User: How can a nanobody hold a surface where greasy side chains lie among lysines, arginines and glutamates? The target is a BrnT family toxin.

Target sequence: MIKLIIKRIIWLEEFIEKIYLKHNVKQKEVYEILFGNTLYRFVEKGHRKNENIFVGLGKTPNERYLIVFFVYKKDGSVLVISARDMTKKEKKHYDNEK

Starting nanobody: QVQLVETGGGLVQTGGSLRLSCKASGRTEEIYFMGWFRQAPGKERDFVAKIFWVAGTTTYADSVKGRFTISRDNASNMVYLLMNNLKPEDTAVYYCAAIDFFGTGSVNPGRYNYWGQGTQVTVSS

Backbone model:
């Protein structure tokens, strides 16, 4: 099980707008996932040294199943690049691992 | 499940250009990575390029850097490979491939879950 220490979320306006308009996900829900009981999975090395791309899977207090795509920096900063509802396959995986 | 169909292969002179297209259909919201591989007769499938679906970040094999460009059209679920300055050694069947889950983006063809049928590219001298 991957454990990440997330100290802060860095937001770019374009990703805030995409996440809200395309996926109906609010920044508050992303915070609920990333600072909650989150299942992390490594996806890809980033283009910059010491920056890797992960997903975080979690459930909001209102029972919404979300997956968050983010760049994890070595200082504990996270750049959120997308977030959406889990697919059925992702939700099944999450439920089996939790 | 995801279906992939390549188009755009053909015969081209050395120094020429081609653009390959790969249309993804089915459960395309599940795609994490798309990639291009190529296989010459009697050889293994070689990595050409990949793109991370969400962030659009790209990676290229050294042999094609500066000549080939992978890109994506977000609206149409299309991935393209623009091949410029083609050489005879680029002759191969080109395959589009996808990873649909928590798989790591990879240059290893064994990590890809879905494959197209392939399209032939032949570069004549």
């Amino acid at each position: 099980m991957i454990k990440l220490i997330i100290k802060r979320i860095i937001w770019l306006e374009e990703f805030i707008e995409k996440i809200y308009l395309k996926h109906n996900v609010k920044q508050k829900e992303v915070y609920e996932i990333l600072f909650g009981n989150t299942l992390y999975r490594f996806v890809e090395k980033g283009h910059r040294k010491n920056e890797n791309i992960f997903v975080g899977l979690g459930k909001t207090p209102n029972e919404r199943y979300l997956i968050v795509f983010f760049v994890y920096k070595k200082d504990g900063s996270v750049l959120v690049i997308s977030a959406r509802d889990m697919t059925k396959k992702e939700k099944k995986h999450y439920d089996n691992e939790k | 499940q995801v279906q992939l169909v390549e188009t755009g292969g053909g015969l081209v002179q050395t120094g020429g250009s081609l653009r390959l297209s790969c249309k993804a259909s089915g459960r395309t919201e599940e795609i994490y990575f798309m990639g291009w591989f190529r296989q010459a007769p009697g050889k293994e499938r070689d990595f050409v390029a990949k793109i991370f679906w969400v962030a659009g970040t790209t990676t290229y094999a050294d042999s094609v850097k500066g000549r080939f460009t992978i890109s994506r059209d977000n609206a149409s679920n299309m991935v393209y490979l623009l091949m410029n300055n083609l050489k005879p050694e680029d002759t191969a069947v080109y395959y589009c491939a996808a990873i649909d889950f928590f798989g790591t983006g990879s240059v290893n063809p064994g990590r890809y879950n879905y494959w197209g049928q392939g399209t032939q590219v032949t570069v004549s001298s």

Reply: It has to cover the nonpolar groups without burying charges that lack partners. Here its binding loops, the CDRs, face the target's strands and a helix. The structures and binding effects are all computed predictions, however plausible they look. Residues are numbered sequentially along each chain, without an antibody scheme.

User: Trial 1 changes the binder by p.Lys50Asn, p.Val54Tyr, p.Thr57Asn and p.Phe101Gln. Is binding increased, decreased or unchanged?

Reply: Greatly decreased, in the prediction. Originally, binder Lys50 forms a salt bridge with target Glu44, Val54 rests on target Phe69 and Ile81, Thr57 meets target His47, and Phe101 lies against the target helix. The variant has no reliable pose. Losing both a charge and a ring could explain that, but the mutations can't be separated.

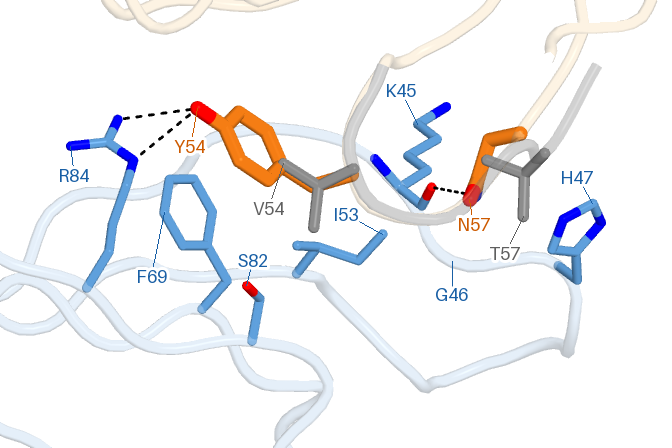
Binder p.Val54Tyr and p.Thr57Asn near target His47, Ile53 and Phe69, with old side chains gray, new ones orange and target residues blue. Only one of the repeated predictions is pictured each time, with dashes for its possible hydrogen bonds; some don't hold up in repeat predictions, and the text doesn't count them.

User: In trial 2, do p.Phe52Asn, p.Phe102Pro and p.Gly105Ser do anything to binding?

Reply: Yes, they are predicted to weaken it severely. Binder Phe52 covers target Val43, Ile53 and Phe69, while Phe102 reaches a patch including target Val55, Leu57 and Ile67. Binder Gly105 makes a backbone hydrogen bond with target Val43. No convincing complex forms, plausibly because asparagine and proline cannot cover what the rings do.

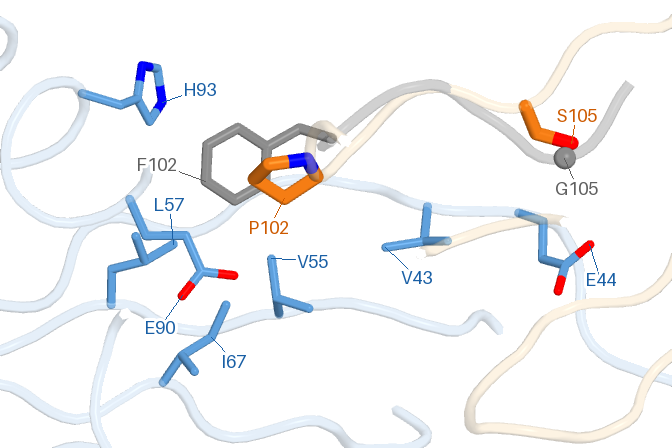
Binder p.Phe102Pro and p.Gly105Ser near target Val43, Val55, Leu57 and Ile67.

User: Does the trial 3 variant, p.Thr58Glu, gain or lose affinity?

Reply: Neither; predicted affinity is about the same. Binder Thr58, in CDR2, only grazes target His47, and glutamate finds no lasting partner. The starting sequence remains the working design.

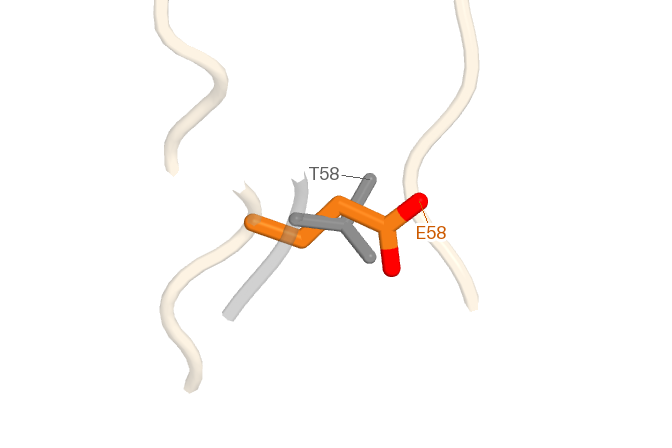
Binder p.Thr58Glu, with no target residue close enough to draw.

User: Would p.Trp53Leu, in trial 4, tighten or loosen the grip?

Reply: Tighten it, as modelled, so it enters the working design. Neither side chain at this CDR2 position keeps contact with the target, so the effect seems indirect. In CDR3, binder Phe101 trades target Lys89 for Leu57. Binder Phe102 gives up packing on target Arg41 and Val55, but gains a backbone hydrogen bond to Arg41 and packing on Lys89.

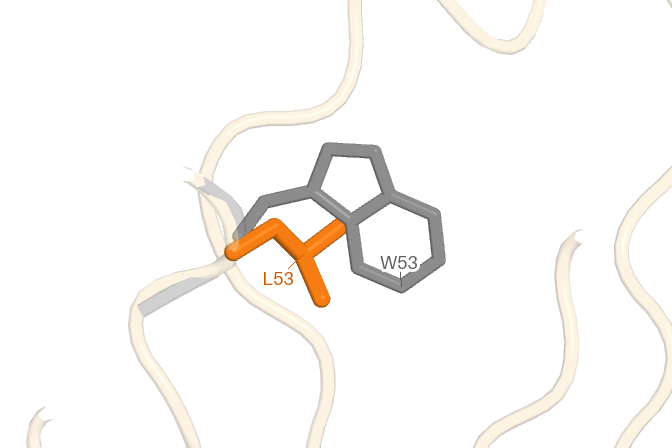
Binder p.Trp53Leu, with no target residue within drawing range.

User: True or false: trial 5, with p.Glu30Ser, p.Phe33His and p.Gly110Glu, makes a weaker binder.

Reply: True, it is predicted to be weaker. In CDR1, Ser30 hydrogen-bonds to target Thr87 but lacks Glu30's salt bridge with target Lys89. Binder Phe33 packs against target Val43 and Glu44, whereas His33 keeps only Val43, adding a hydrogen bond to its backbone. Binder position 110 stays clear of the target. The new bonds apparently don't repay the losses.

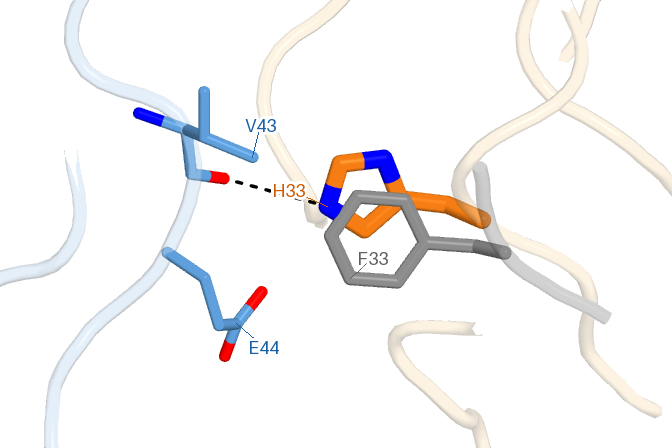
Binder p.Phe33His beside target Val43 and Glu44.

User: Is trial 6, combining p.Tyr32Val, p.Phe33Arg, p.Phe52Tyr and p.Asp100Gln, deleterious?

Reply: Yes, strongly so in the prediction. Binder Tyr32 leans on target Phe69 and hydrogen-bonds to target Glu90, and binder Asp100 pairs with target Lys89. Valine cannot make that hydrogen bond, nor glutamine that salt bridge. Both phenylalanines contacting target Val43 change too, and no dependable pose remains to single out a cause.

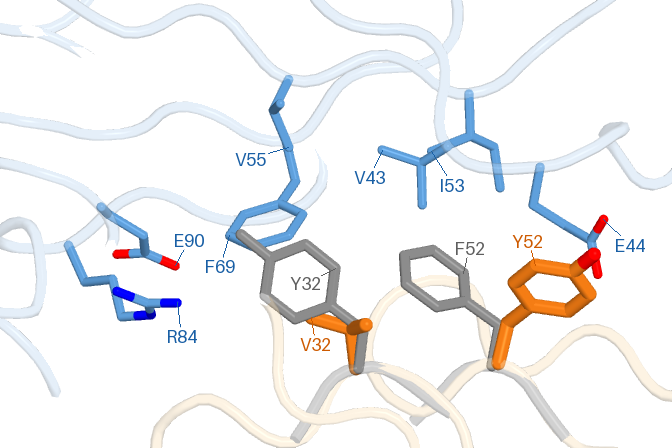
Binder p.Tyr32Val and p.Phe52Tyr, laid onto the earlier design's pose, near target Val43, Phe69 and Glu90.

User: How would you classify binding in trial 7, p.Asn113Asp?

Reply: Predicted to be sharply decreased. Neither residue at this CDR3 position holds the target. Elsewhere, binder Phe52 loses target Phe69 and binder Glu30 gains a hydrogen bond to target Thr87. These shifts don't explain so large a drop.

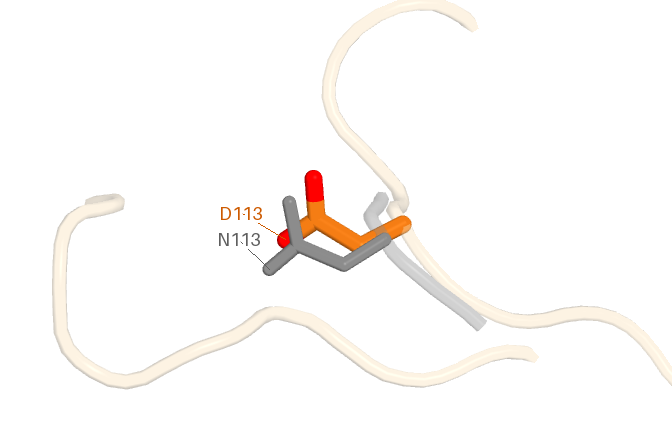
Binder p.Asn113Asp, with no target residue near enough to show.

User: Trial 8 brings p.Glu29Leu, p.Tyr32Trp, p.Phe52Tyr and p.Phe101Trp. Any effect?

Reply: Yes, modelled binding is much weaker. Binder Glu29 merely brushes target Arg84 and Thr87, but the rings sit within the interface, with binder Phe101 against target Arg41, Leu57, Ile67, Glu90 and His93. Enlarging them together may crowd the site, though the variant's pose is too uncertain to tell.

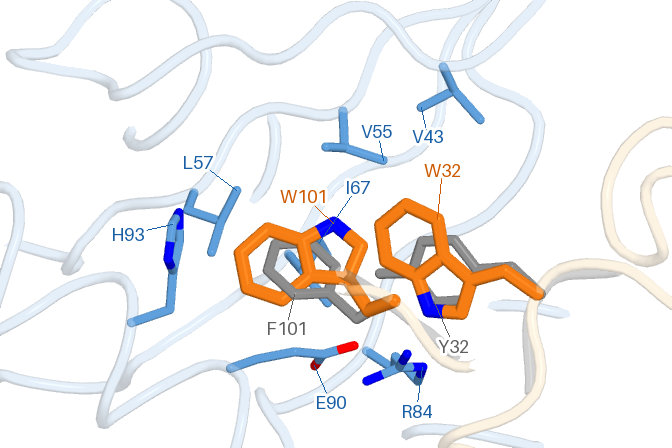
Binder p.Phe101Trp and p.Tyr32Trp near target Val55, Leu57, Ile67 and Glu90.

User: Is affinity gained or lost in trial 9, with p.Glu30Asp, p.Phe102Pro, p.Gly105Asp and p.Asn108Ser?

Reply: Much of the predicted affinity is lost, along with any settled pose. The working design has binder Glu30 paired with target Lys89, Gly105 bonded to target Val43, and Asn108 without a steady partner. Proline at binder position 102 is a suspect, shared with trial 2: it removes the ring on target Lys89 and His93 and has no backbone NH to donate.

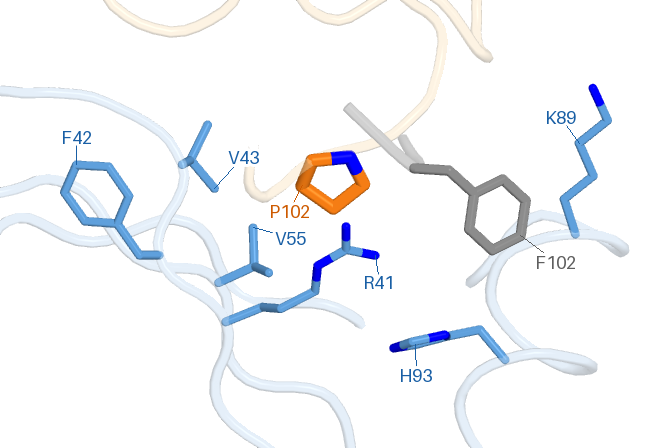
Binder p.Phe102Pro, laid onto the earlier design's pose, near target Arg41, Lys89 and His93.

User: Would trial 10's p.Tyr32Arg, p.Val54Pro and p.Asp100Phe give a tighter or looser hold?

Reply: Far looser, by prediction, with no trustworthy placement. Binder Tyr32 and Val54 both contact target Phe69. Arginine could bring charge onto that nonpolar patch, proline could distort CDR2, and phenylalanine cannot replace binder Asp100's salt bridge with target Lys89.

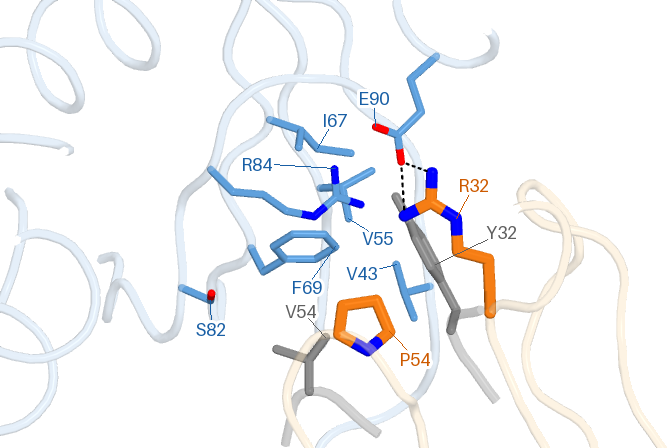
Binder p.Tyr32Arg and p.Val54Pro near target Phe69, Arg84 and Glu90.

User: True or false: p.Phe33His alone, in trial 11, weakens binding.

Reply: True, in the model. As in trial 5, histidine bonds to target Val43's backbone and leaves Glu44, which binder Phe52 picks up. Binder Phe101 also loses target Leu57, and Phe102 loses target Lys89. The smaller, more polar ring seems to fit less well in this setting.

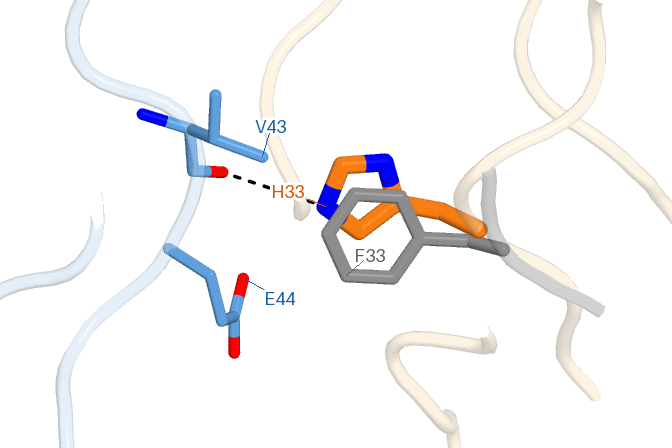
Binder p.Phe33His next to target Val43 and Glu44.

User: Does trial 12, with p.Tyr32Leu, p.Ala55Asn, p.Gly103Leu and p.Tyr114Gln, harm binding?

Reply: Yes, the predicted harm is large, and no clear pose emerges. Binder Ala55 and Tyr114 only skim the target, and Gly103 has no steady contact. Leucine at binder position 32 cannot hydrogen-bond to target Glu90, while replacing Gly103 may restrict CDR3. Either could contribute.

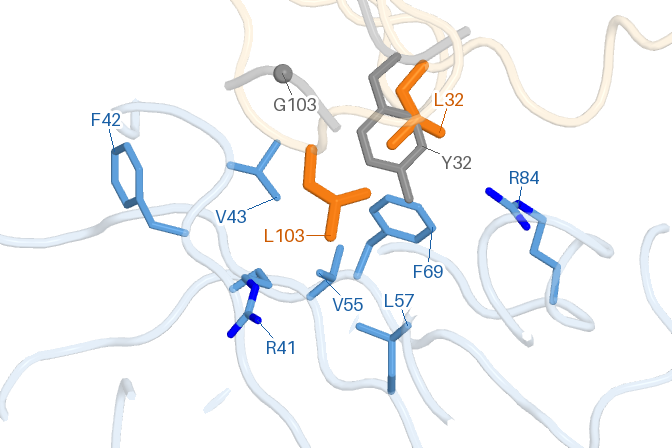
Binder p.Tyr32Leu and p.Gly103Leu near target Arg41, Val43 and Phe69.

User: Trial 13 has p.Glu30Thr, p.Tyr32Trp, p.Phe52Met and p.Thr57Leu. Is binding up, down or unchanged?

Reply: Predicted to be down. Binder Trp32 spreads over target Val43, Val55, Ile67 and Phe69 but lacks tyrosine's bond to Glu90. Binder Thr30 loses target Thr87 and Lys89. Binder Met52 keeps phenylalanine's partners, and binder Leu57 adds target Glu44 to His47. The extra packing seemingly fails to offset the lost polar pairings.

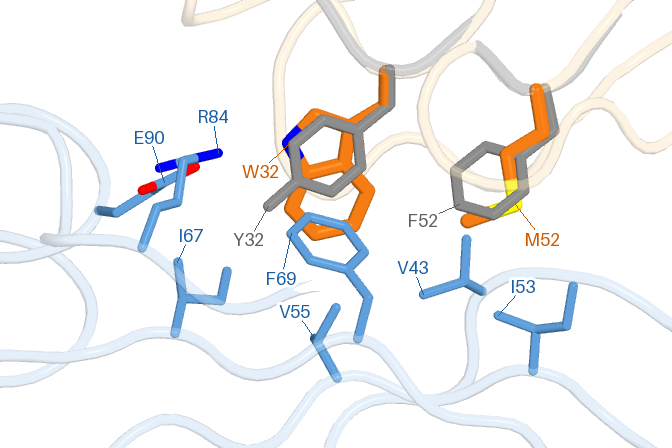
Binder p.Tyr32Trp and p.Phe52Met near target Val43, Ile53, Phe69 and Glu90.

User: Do p.Glu29Asp, p.Glu30Asp, p.Gly105Asp and p.Val107Arg change anything in trial 14?

Reply: Yes, they strengthen predicted binding, and all join the working design. Binder Asp29 grazes target Lys22 and Arg84, and Asp30 keeps target Thr87 without the Lys89 salt bridge. Binder Asp105 lacks glycine's bond to target Val43, and position 107 still has no steady partner. Binder Phe101 and Phe102 largely return to their starting contacts. None of this clearly explains the gain, but that salt bridge and backbone bond are evidently dispensable here.

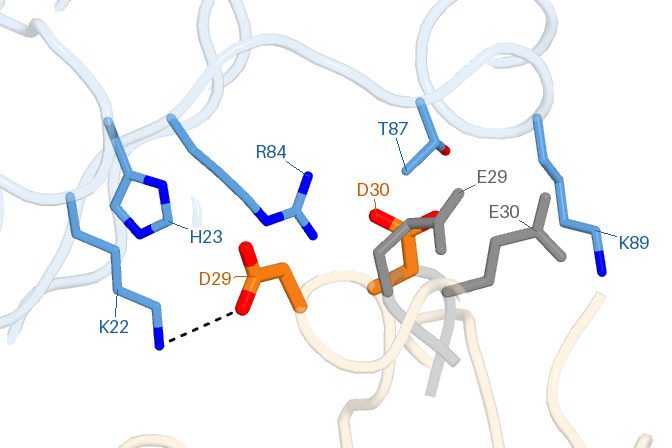
Binder p.Glu30Asp and p.Glu29Asp near target Lys22, Arg84, Thr87 and Lys89.

User: Trial 15 puts p.Phe33His on this new working design. Does it gain or lose affinity?

Reply: It loses a great deal of predicted affinity. Histidine makes only glancing contact with target Val43 and Glu44, where phenylalanine packs against both. Binder Tyr32 gains packing on target Glu90, apparently too little to compensate.

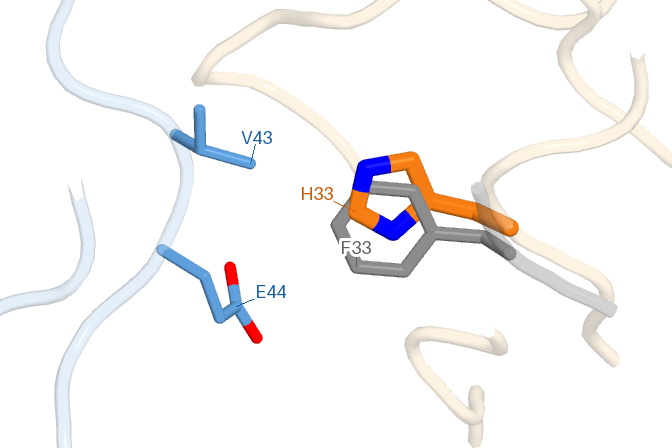
Binder p.Phe33His alongside target Val43 and Glu44.

User: Would p.Asp30Ser, p.Phe33His and p.Ser106Thr together, in trial 16, tighten or loosen the grip?

Reply: Tighten it, as computed, and this becomes the working design. Binder His33 packs on target Glu44, though not Val43. Binder Ser30 eases away from target Thr87, Thr106 gives up serine's faint contact with target Glu44, and Thr104 gains packing on target Phe42. Since histidine alone fares badly, its fit appears to depend on one or both accompanying mutations.

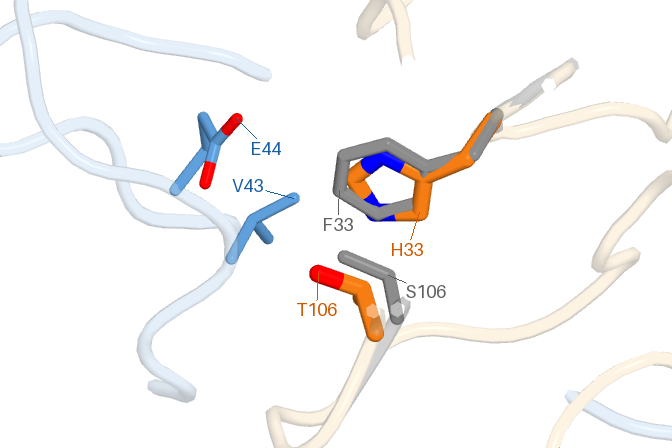
Binder p.Phe33His and p.Ser106Thr near target Val43 and Glu44.

User: True or false: p.Asn108Ser, in trial 17, makes a weaker binder.

Reply: False; predicted binding barely shifts. Neither side chain at this CDR3 position engages the target steadily, and the working design keeps Asn108.

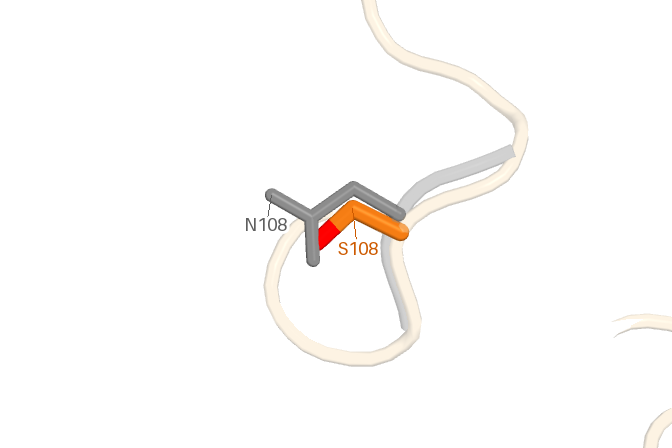
Binder p.Asn108Ser, with no target residue close enough to appear.

User: Which design is best overall, and what does this target want?

Reply: The trial 16 design, which is predicted to bind far better than the start, with a confidently modelled interface. It carries p.Glu29Asp, p.Glu30Ser, p.Phe33His, p.Trp53Leu, p.Gly105Asp, p.Ser106Thr and p.Val107Arg.

Final sequence: QVQLVETGGGLVQTGGSLRLSCKASGRTDSIYHMGWFRQAPGKERDFVAKIFLVAGTTTYADSVKGRFTISRDNASNMVYLLMNNLKPEDTAVYYCAAIDFFGTDTRNPGRYNYWGQGTQVTVSS

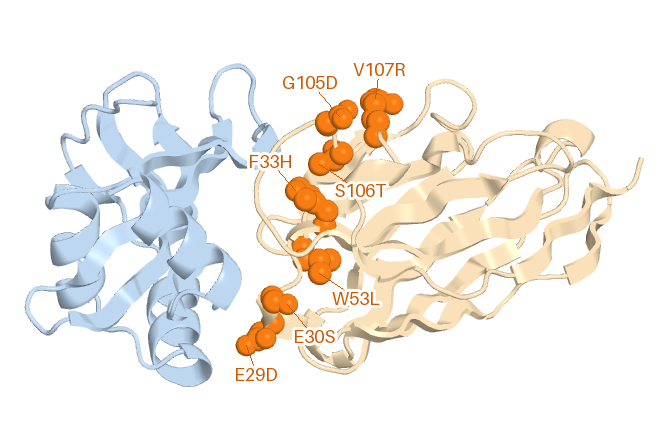
The whole final complex, with the target pale blue, the binder pale orange and side chains that differ from the start as orange spheres.

The predictions favor nonpolar cover for the target's strands: binder Tyr32, Phe52 and Val54 around target Phe69, binder Phe102 on target Val55 and Leu57, and binder Phe101 against the helix. Polar partners complete the site, with binder Tyr32's hydroxyl on target Glu90, Lys50 on target Glu44 and Asp100 on target Lys89. At the edge, binder Thr104 meets target Phe42, and Ala55 and Thr57 meet target His47. Support for these positions comes from contacts and combined mutations, so their individual worth is uncertain.

Away from direct contact, the predictions prefer leucine to tryptophan at binder position 53 and tolerate Glu58 and Ser108. They argue against Asp113, against combinations that put proline at 102 or replace several interface rings, and against His33 without its accompanying mutations.